A protein surface that mixes carboxylates with exposed aromatic rings poses a problem of chemical matching. Charged groups need polar partners to replace the water they give up, while the rings beside them are best covered by nonpolar side chains. The target here, a domain of slow-type myosin binding protein C, offers such a surface, formed by an acidic loop and its neighbouring strands. The binder is an antibody Fv, with residues numbered sequentially along VH and along VL. All structures and effects on binding described here are computed predictions, not laboratory measurements.

The target sequence is: GSSGSSGTSPPTLLTVDSVTDTTVTMRWRPPDHIGAAGLDGYVLEYCFEGTEDWIVANKDLIDKTKFTITGLPTDAKIFVRVKAVNAAGASEPKYYSQPILVKESGPSSG

The starting Fv is: VH: QVQLQQPGAELVKPGASVKLSCKASGYYSIPGAINWVKQRPGQGLEWIGNIFMYVMNPHYNEKFKNKATLTVDTSSSTAYMQLSSLTSDDSAVYYCANGPGYPTYWGQGTLVTVSA VL: DIVMTQAAPSVPVTPGESVSISCRSSKSTLNFRGHNRLYWFLQRPGQSPQLLIYRASNRASGVPDRFSGSGSGTAFTLRISRVEAEDVGVYYCLQYDDNLKTFGAGTKLELK

Co-folded model of the target and the binder:
């Protein structure tokens, strides 16, 4: 495959959908441009604040534009990114560059 | 600070396997992955791969993915690297190193000698 | 594949001189937060590698201020002011890209 481009642009509009004490659910939109190799799915990765190594959250390619990262330590802060994947490889990532605190914000929690 | 303890030497026969250990001591935090690095006598450093302690999520240099298997035991704070189908080309010092995405703390290395 | 190039395999130096060691990456080392994921290590004879510089320009704890790193993107320099006998060894650069790490081939600093 071609270095630096899969022919498909990064996913778009990566946002936080919800957070619990041990999970983070992310939502995004598809790439603006899908190349000739098409779009097979997505890989979602996270990185603990203070580190630079990314952890793959999904076992199989994600076929939707939403995914829940599970098993996270409560009170951890993470960064998240998502890549579009096809036969030519992975796109450049779309980053959610602000840290996400793994802690549920309940309306009655004190 | 973290200290990484490795055995000094392993003598093994061609075709066998060896499992190298890297034990963290002192205090433990979640600074990142444990990296493994190979150095043949008189040669440079080669990154083999790394592994996170909490998710069993190894990453490998393509050159080593059929040679090395990385695992961890979180209860003993020990990372392991198994080298399979050993040949004389596998004779080297193998280092483990830990840090927040870059190897700050290094073990003393294990000298693996593959000899008939 | 990322290729890390240290063009000089060895550099002879007289004590008290200053020296620069170069490292080039085939791909930019900048991460999404603007940090260069480029690191310098010294391996003295018979010892484990020691971190000298992290994120291109930051000295690790205990490293004398005569060591400095500079550069950004794909081209980096380690400068050693007033070289001392204890600086003898092999200097390696390392880059991290998408969890894959690549060392340069090393530059040996030798006293004359």
């Amino acid at each position: 495959g071609s270095s630096g481009s899969s022919g498909t642009s990064p996913p778009t509009l990566l946002t936080v959908d919800s957070v619990t004490d041990t999970t983070v659910t992310m939502r995004w939109r598809p790439p603006d441009h899908i190349g000739a190799a098409g779009l097979d799915g997505y890989v979602l990765e996270y990185c603990f604040e203070g580190t630079e190594d990314w952890i793959v959250a999904n076992k199989d390619l994600i076929d939707k534009t939403k995914f829940t990262i599970t098993g996270l330590p409560t009170d951890a802060k993470i960064f998240v990114r998502v890549k579009a994947v096809n036969a030519a490889g992975a796109s450049e990532p779309k980053y959610y560059s602000q840290p996400i605190l793994v802690k549920e914000s309940g309306p009655s929690s004190g | 600070q973290v200290q990484l303890q490795q055995p000094g030497a392993e003598l093994v026969k061609p075709g066998a396997s060896v499992k190298l250990s890297c034990k963290a001591s002192g205090y433990y935090s979640i600074p990142g992955a444990i990296n493994w690095v190979k150095q043949r006598p008189g040669q440079g450093l080669e990154w083999i791969g790394n592994i996170f302690m909490y998710v069993m999520n190894p990453h490998y240099n393509e050159k080593f993915k059929n040679k090395a298997t990385l695992t961890v035991d979180t209860s003993s704070s020990t990372a392991y690297m198994q080298l399979s189908s050993l040949t004389s080309d596998d004779s080297a010092v193998y280092y483990c190193a830990n840090g927040p995405g870059y190897p700050t703390y290094w073990g003393q290395g294990t000298l693996v000698t593959v000899s008939a | 594949d990322i290729v890390m190039t240290q063009a000089a395999p060895s550099v002879p130096v007289t004590p008290g001189e200053s020296v620069s060691i170069s490292c080039r990456s085939s791909k930019s080392t900048l991460n999404f937060r603007g940090h260069n994921r480029l690191y310098w290590f010294l391996q003295r004879p018979g010892q484990s590698p020691q971190l000298l510089i992290y994120r291109a320009s930051n000295r690790a704890s205990g490293v004398p201020d005569r060591f400095s790193g500079s550069g950004s993107g794909t081209a980096f320099t380690l400068r050693i002011s007033r070289v001392e006998a204890e600086d003898v060894g092999v200097y390696y650069c390392l880059q991290y890209d998408d969890n894959l790490k690549t060392f340069g081939a090393g530059t040996k600093l030798e006293l004359k």

In the starting model, the target loop carrying Thr51, Glu52 and Asp53 meets both chains. VH Pro100 rests on Thr51, VL Arg55 forms a salt bridge with Glu52, and VL Lys101 forms one with Asp53. VH Phe52 lies against Asp53 and Ile55, while VL Phe32 covers the target's Trp54, Phe79 and Tyr95. VL Asp98 pairs with Arg81 and Lys83 but also sits near the like charge of Glu45. Each trial is made from the best design so far and compared with it.

The first trial, VH Pro100Tyr, makes predicted binding much weaker. Proline in this CDR-H3 position lies against the target's Thr51, whereas the tyrosine variant has no reliable docked arrangement. The larger ring may not fit, or the loop may need proline's backbone constraint.

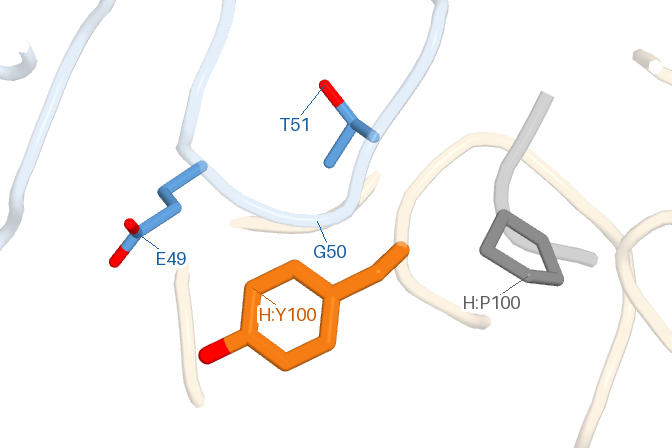
VH Pro100Tyr is shown near target Glu49, Gly50 and Thr51, with the old side chain gray, the new one orange and target residues blue. The close-ups each come from a single predicted structure, whose polar contacts are dashed; a bond that most other predictions lack is treated as absent in the text.

With VH Pro100Tyr + Gly101Tyr, the predicted effect is strongly negative. VH Gly101 originally just grazes the target's Glu52 and Asp53, and again the variant cannot be placed with confidence. Since Pro100Tyr is damaging alone, this shows only that a second tyrosine does not rescue it.

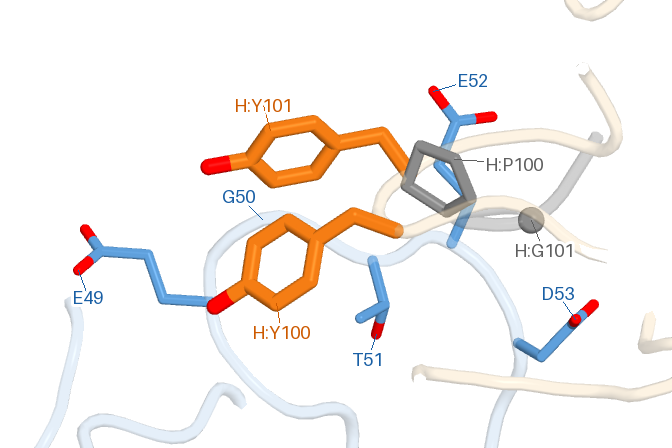
VH Pro100Tyr + Gly101Tyr is laid onto the earlier design's pose, beside target Glu49 through Asp53.

VH Asn50Arg + Gly101His leaves predicted binding essentially unchanged. In CDR-H2, Asn50 only brushes the target's Asp53, while the longer arginine hydrogen-bonds to the backbone of Trp54. VH His101 finds no lasting partner. VH Asn57 gains contact with Ile55 and VL Asn31 with Glu52, but the salt bridges from VL Arg55 to Glu52 and VL Asp98 to Lys83 disappear. Gains and losses seem to cancel, and the starting design is retained.

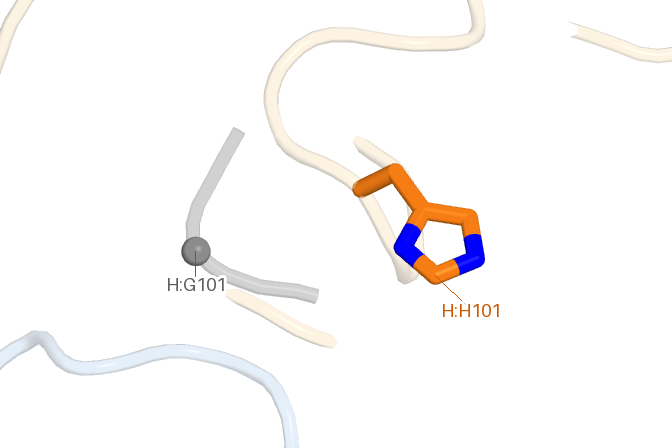
VH Gly101His is shown with the old binder laid onto the new pose and no target residue close enough to draw.

For VH Pro31Gly + Phe52Ile, predicted binding is much stronger. In CDR-H1, proline skims the target's Thr51, and glycine skims both Phe48 and Thr51. Isoleucine keeps phenylalanine's contacts with Asp53 and Ile55. The gains appear nearby, as VH Ile30 and Tyr54 settle against the target's Pro73 and VH Asn50 hydrogen-bonds to Asp53. A more flexible backbone and a smaller hydrophobic side chain plausibly let these loops seat more closely, although the credit cannot be divided. Both mutations are carried forward.

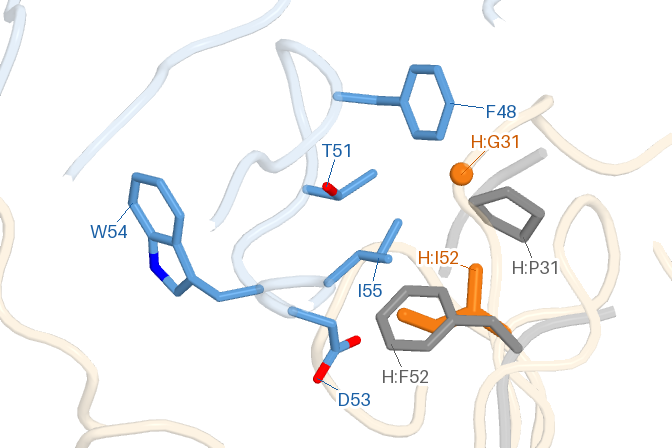
VH Pro31Gly + Phe52Ile is shown with target Phe48, Thr51, Asp53, Trp54 and Ile55.

The predicted effect of VL Lys101Arg is neutral. Arginine preserves the salt bridge that this CDR-L3 lysine makes with the target's Asp53. VH His59 gains contact with Asp53, while the hydrogen bond from VL Tyr96 to Glu52 and the salt bridge from VL Asp98 to Lys83 are lost. Either cation appears to serve, and lysine stays.

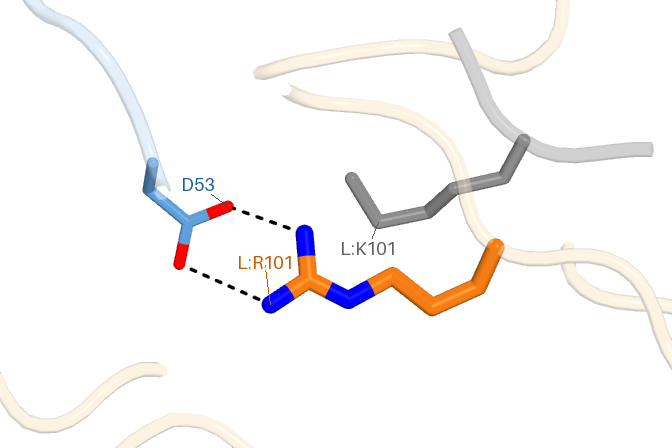
VL Lys101Arg is shown with target Asp53.

VL Lys101Thr gives much weaker predicted binding. Short and uncharged, threonine loses the salt bridge and makes no steady contact with the target. Asp53 picks up hydrogen bonds from VL Tyr96 and the backbone of VH Ala33, but loses its bond to VH Asn50. VH Tyr54 also leaves Pro73, and VH His59 releases the Trp54 backbone. Together with the arginine result, this suggests that neutral donors are a poor substitute for a positive charge at Asp53.

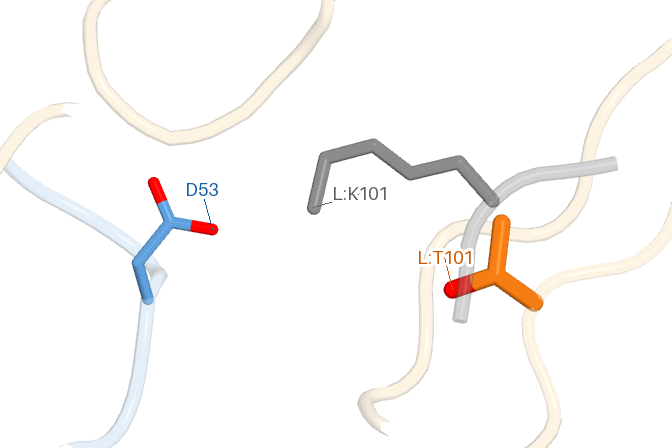
VL Lys101Thr is shown with target Asp53.

Adding a methyl group through VH Gly31Ala has a negative predicted effect. The glancing contacts with the target's Phe48 and Thr51 vanish, and neighbouring VH Ile30 comes off Pro73, despite a new hydrogen bond from VH Tyr54 to the backbone of target Gly71. Glycine may permit a loop shape that holds Ile30 in place, so it is kept.

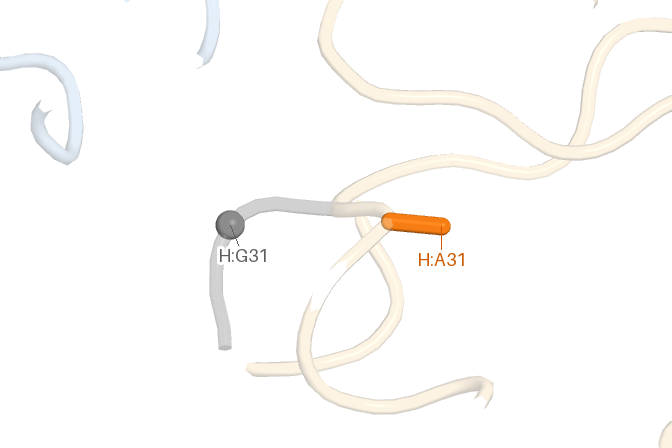
VH Gly31Ala is shown with the old binder laid onto the new pose and no target residue within drawing range.

When VH Ile52Tyr is tried, predicted binding is far weaker. Tyrosine retains the contacts with the target's Asp53 and Ile55, reaches Phe48 and even hydrogen-bonds to Asp53. However, the binder shifts on the target, VL Tyr96 loses its hydrogen bond to Glu52, and VL Asp98 moves away from Glu45. The ring probably demands more room than is available. A residue can thus gain contacts while the interface as a whole suffers.

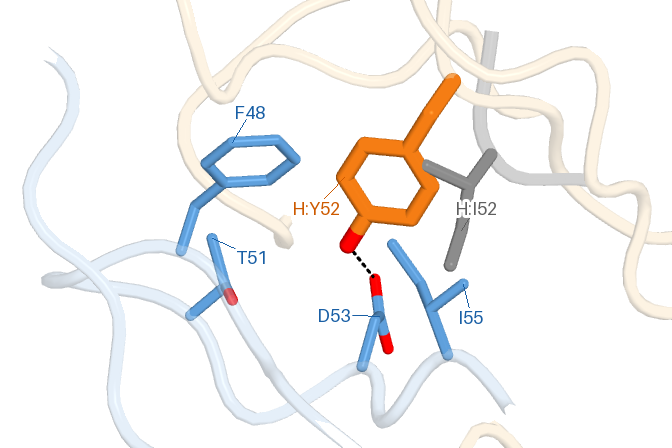
VH Ile52Tyr is shown with target Phe48, Thr51, Asp53 and Ile55.

VL Phe32Val has a large negative predicted effect. This CDR-L1 phenylalanine spans the target's Trp54, Phe79, Tyr95 and Ser97, whereas valine reaches only Tyr95. The bond from VL Tyr96 to Glu52 is also lost, while VH Tyr54 gains one to the Gly71 backbone. Valine is hydrophobic but apparently too small to cover this broad aromatic patch.

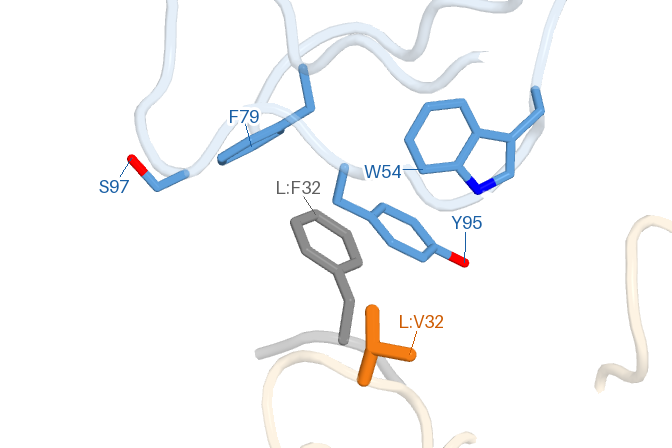
VL Phe32Val is shown with target Trp54, Phe79, Tyr95 and Ser97.

Predicted binding is weaker with VL Phe32Tyr + Asn99Ser. Tyrosine stays on the target's Trp54 and Tyr95 but loses Phe79 and Ser97. In CDR-L3, serine keeps asparagine's contact with Asp53 and its hydrogen bond to the Trp54 backbone, yet no longer packs against Trp54. VL Asp98 moves away from Glu45, which does not make up the difference. Both mutations thin the coverage of the aromatic patch, so either could be responsible.

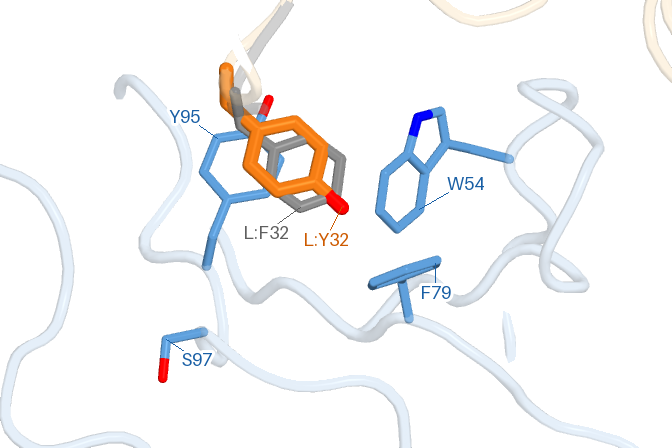
VL Phe32Tyr is shown with target Trp54, Phe79, Tyr95 and Ser97.

VH Val55Met produces a negative predicted effect. Both side chains lie against the target's Ile55 from CDR-H2, so the contacts do not explain the result. One possibility is that flexible methionine costs more to immobilize than compact valine.

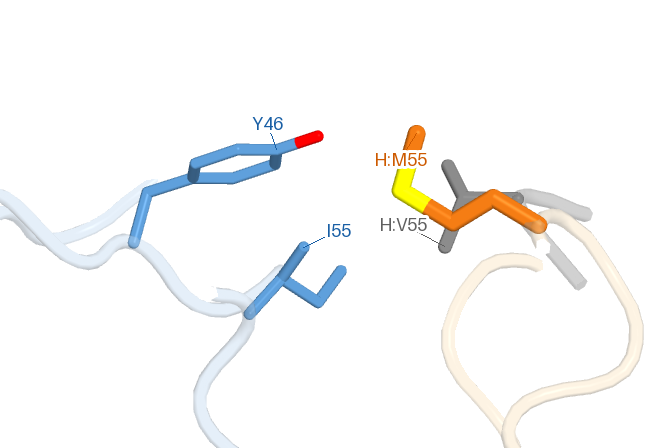
VH Val55Met is shown with target Tyr46 and Ile55.

With VL Tyr96Asn, predicted binding is stronger. The CDR-L3 tyrosine packs against the target's Glu52 and hydrogen-bonds to it, while the smaller asparagine bonds to that residue's backbone. VH Pro100 now rests on Thr51 and makes a main-chain hydrogen bond with Glu52, and VH Tyr102 replaces VL Arg37 in packing against Glu52. Removing the ring may let the acidic loop settle closer to CDR-H3. The mutation joins the best design so far.

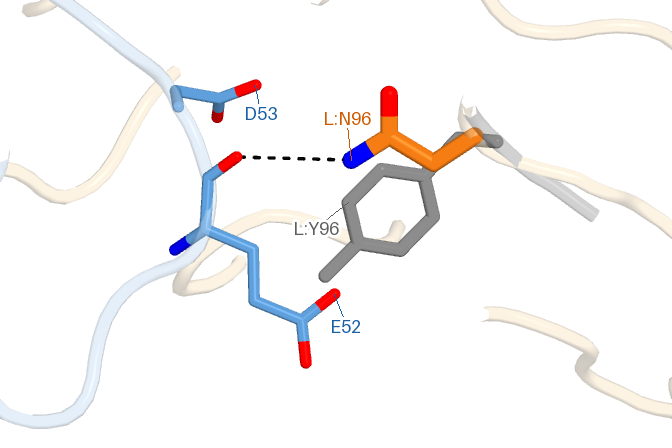
VL Tyr96Asn is shown with target Glu52 and Asp53.

Tested alone, VH Gly101Tyr makes predicted binding much weaker. Glycine lightly touches the target's Glu52 and Asp53, but tyrosine finds no stable contact. VH Pro100 loses both Thr51 and its main-chain bond to Glu52, while VL Arg37 returns to Glu52. The added bulk seems to disturb CDR-H3 and offer nothing in exchange.

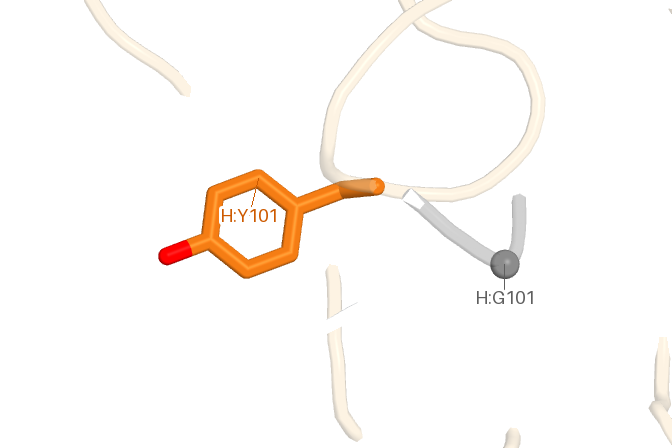
VH Gly101Tyr is shown with the old binder laid onto the new pose and no target residue near enough to appear.

The combination VH Gly101Asn + VL Lys101Arg has a strongly negative predicted effect. Asparagine packs against the target's Thr51 and Glu52, and arginine keeps the Asp53 salt bridge. Yet Glu52 loses its main-chain bond to VH Pro100, its contact with VH Tyr102 and its salt bridge with VL Arg55, regaining only VL Arg37. Arginine was neutral in an earlier design, which makes asparagine the likelier cause. Glycine seems safest at VH 101, although histidine was tolerated alongside VH Asn50Arg in the starting design.

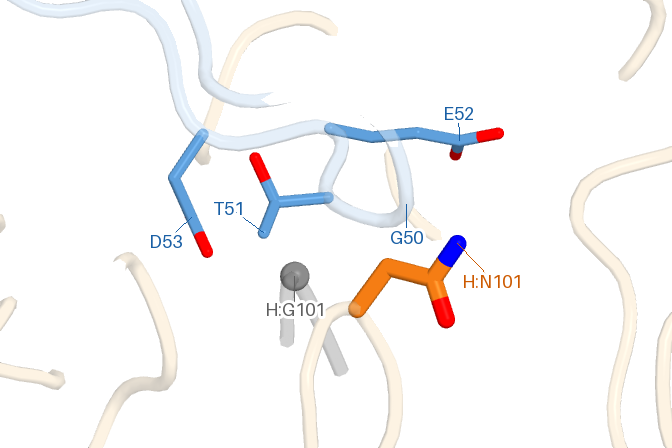
VH Gly101Asn is shown with target Gly50, Thr51, Glu52 and Asp53.

For VH Asn57Tyr, the predicted effect is positive. Like asparagine, this CDR-H2 tyrosine lies against the target's Ile55 and hydrogen-bonds to the Val56 backbone, but its ring probably buries more nonpolar surface. VH Val55 gains contact with Phe48, and VL Arg37 with Glu52. VH Pro100 and Tyr102 lose their contacts with the acidic loop, so these are apparently exchangeable for packing elsewhere. The mutation is kept.

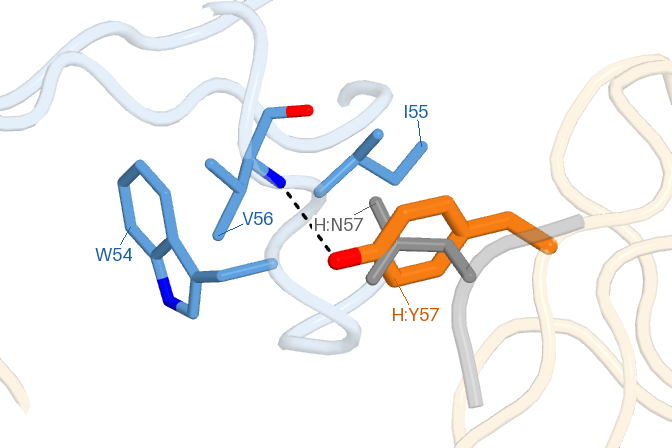
VH Asn57Tyr is shown with target Trp54, Ile55 and Val56.

The best design overall carries VH Pro31Gly + Phe52Ile + Asn57Tyr and VL Tyr96Asn. Its interface is modelled with confidence, and its predicted binding is much stronger than that of the starting Fv.

Its sequence is: VH: QVQLQQPGAELVKPGASVKLSCKASGYYSIGGAINWVKQRPGQGLEWIGNIIMYVMYPHYNEKFKNKATLTVDTSSSTAYMQLSSLTSDDSAVYYCANGPGYPTYWGQGTLVTVSA VL: DIVMTQAAPSVPVTPGESVSISCRSSKSTLNFRGHNRLYWFLQRPGQSPQLLIYRASNRASGVPDRFSGSGSGTAFTLRISRVEAEDVGVYYCLQNDDNLKTFGAGTKLELK

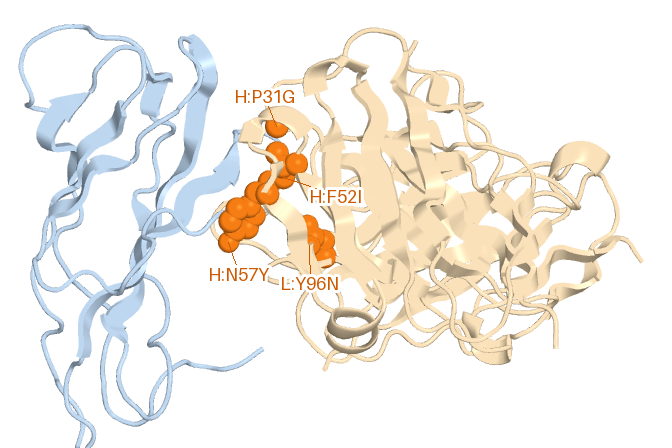
The whole final complex is shown with the target pale blue, the binder pale orange and the side chains that differ from the start as orange spheres.

The predictions favor a binder that pairs the target's Asp53 with a cation, lysine or arginine at VL 101, supported by VH Asn50 and His59. They favor phenylalanine at VL 32 across Trp54, Phe79 and Tyr95, with VL Asn99 bonding to the Trp54 backbone and VL Asp98 paired with Arg81. The nonpolar surface of Phe48, Ile55 and Pro73 suits compact branched side chains at VH 30, 52 and 55, flanked by tyrosines at VH 54 and 57. Near the acidic loop, the models prefer little bulk, with glycine at VH 31 and 101, proline at VH 100 and asparagine at VL 96. They disfavor tyrosine at VH 52, 100 or 101, methionine at VH 55, a small side chain at VL 32, and loss of the positive charge facing Asp53.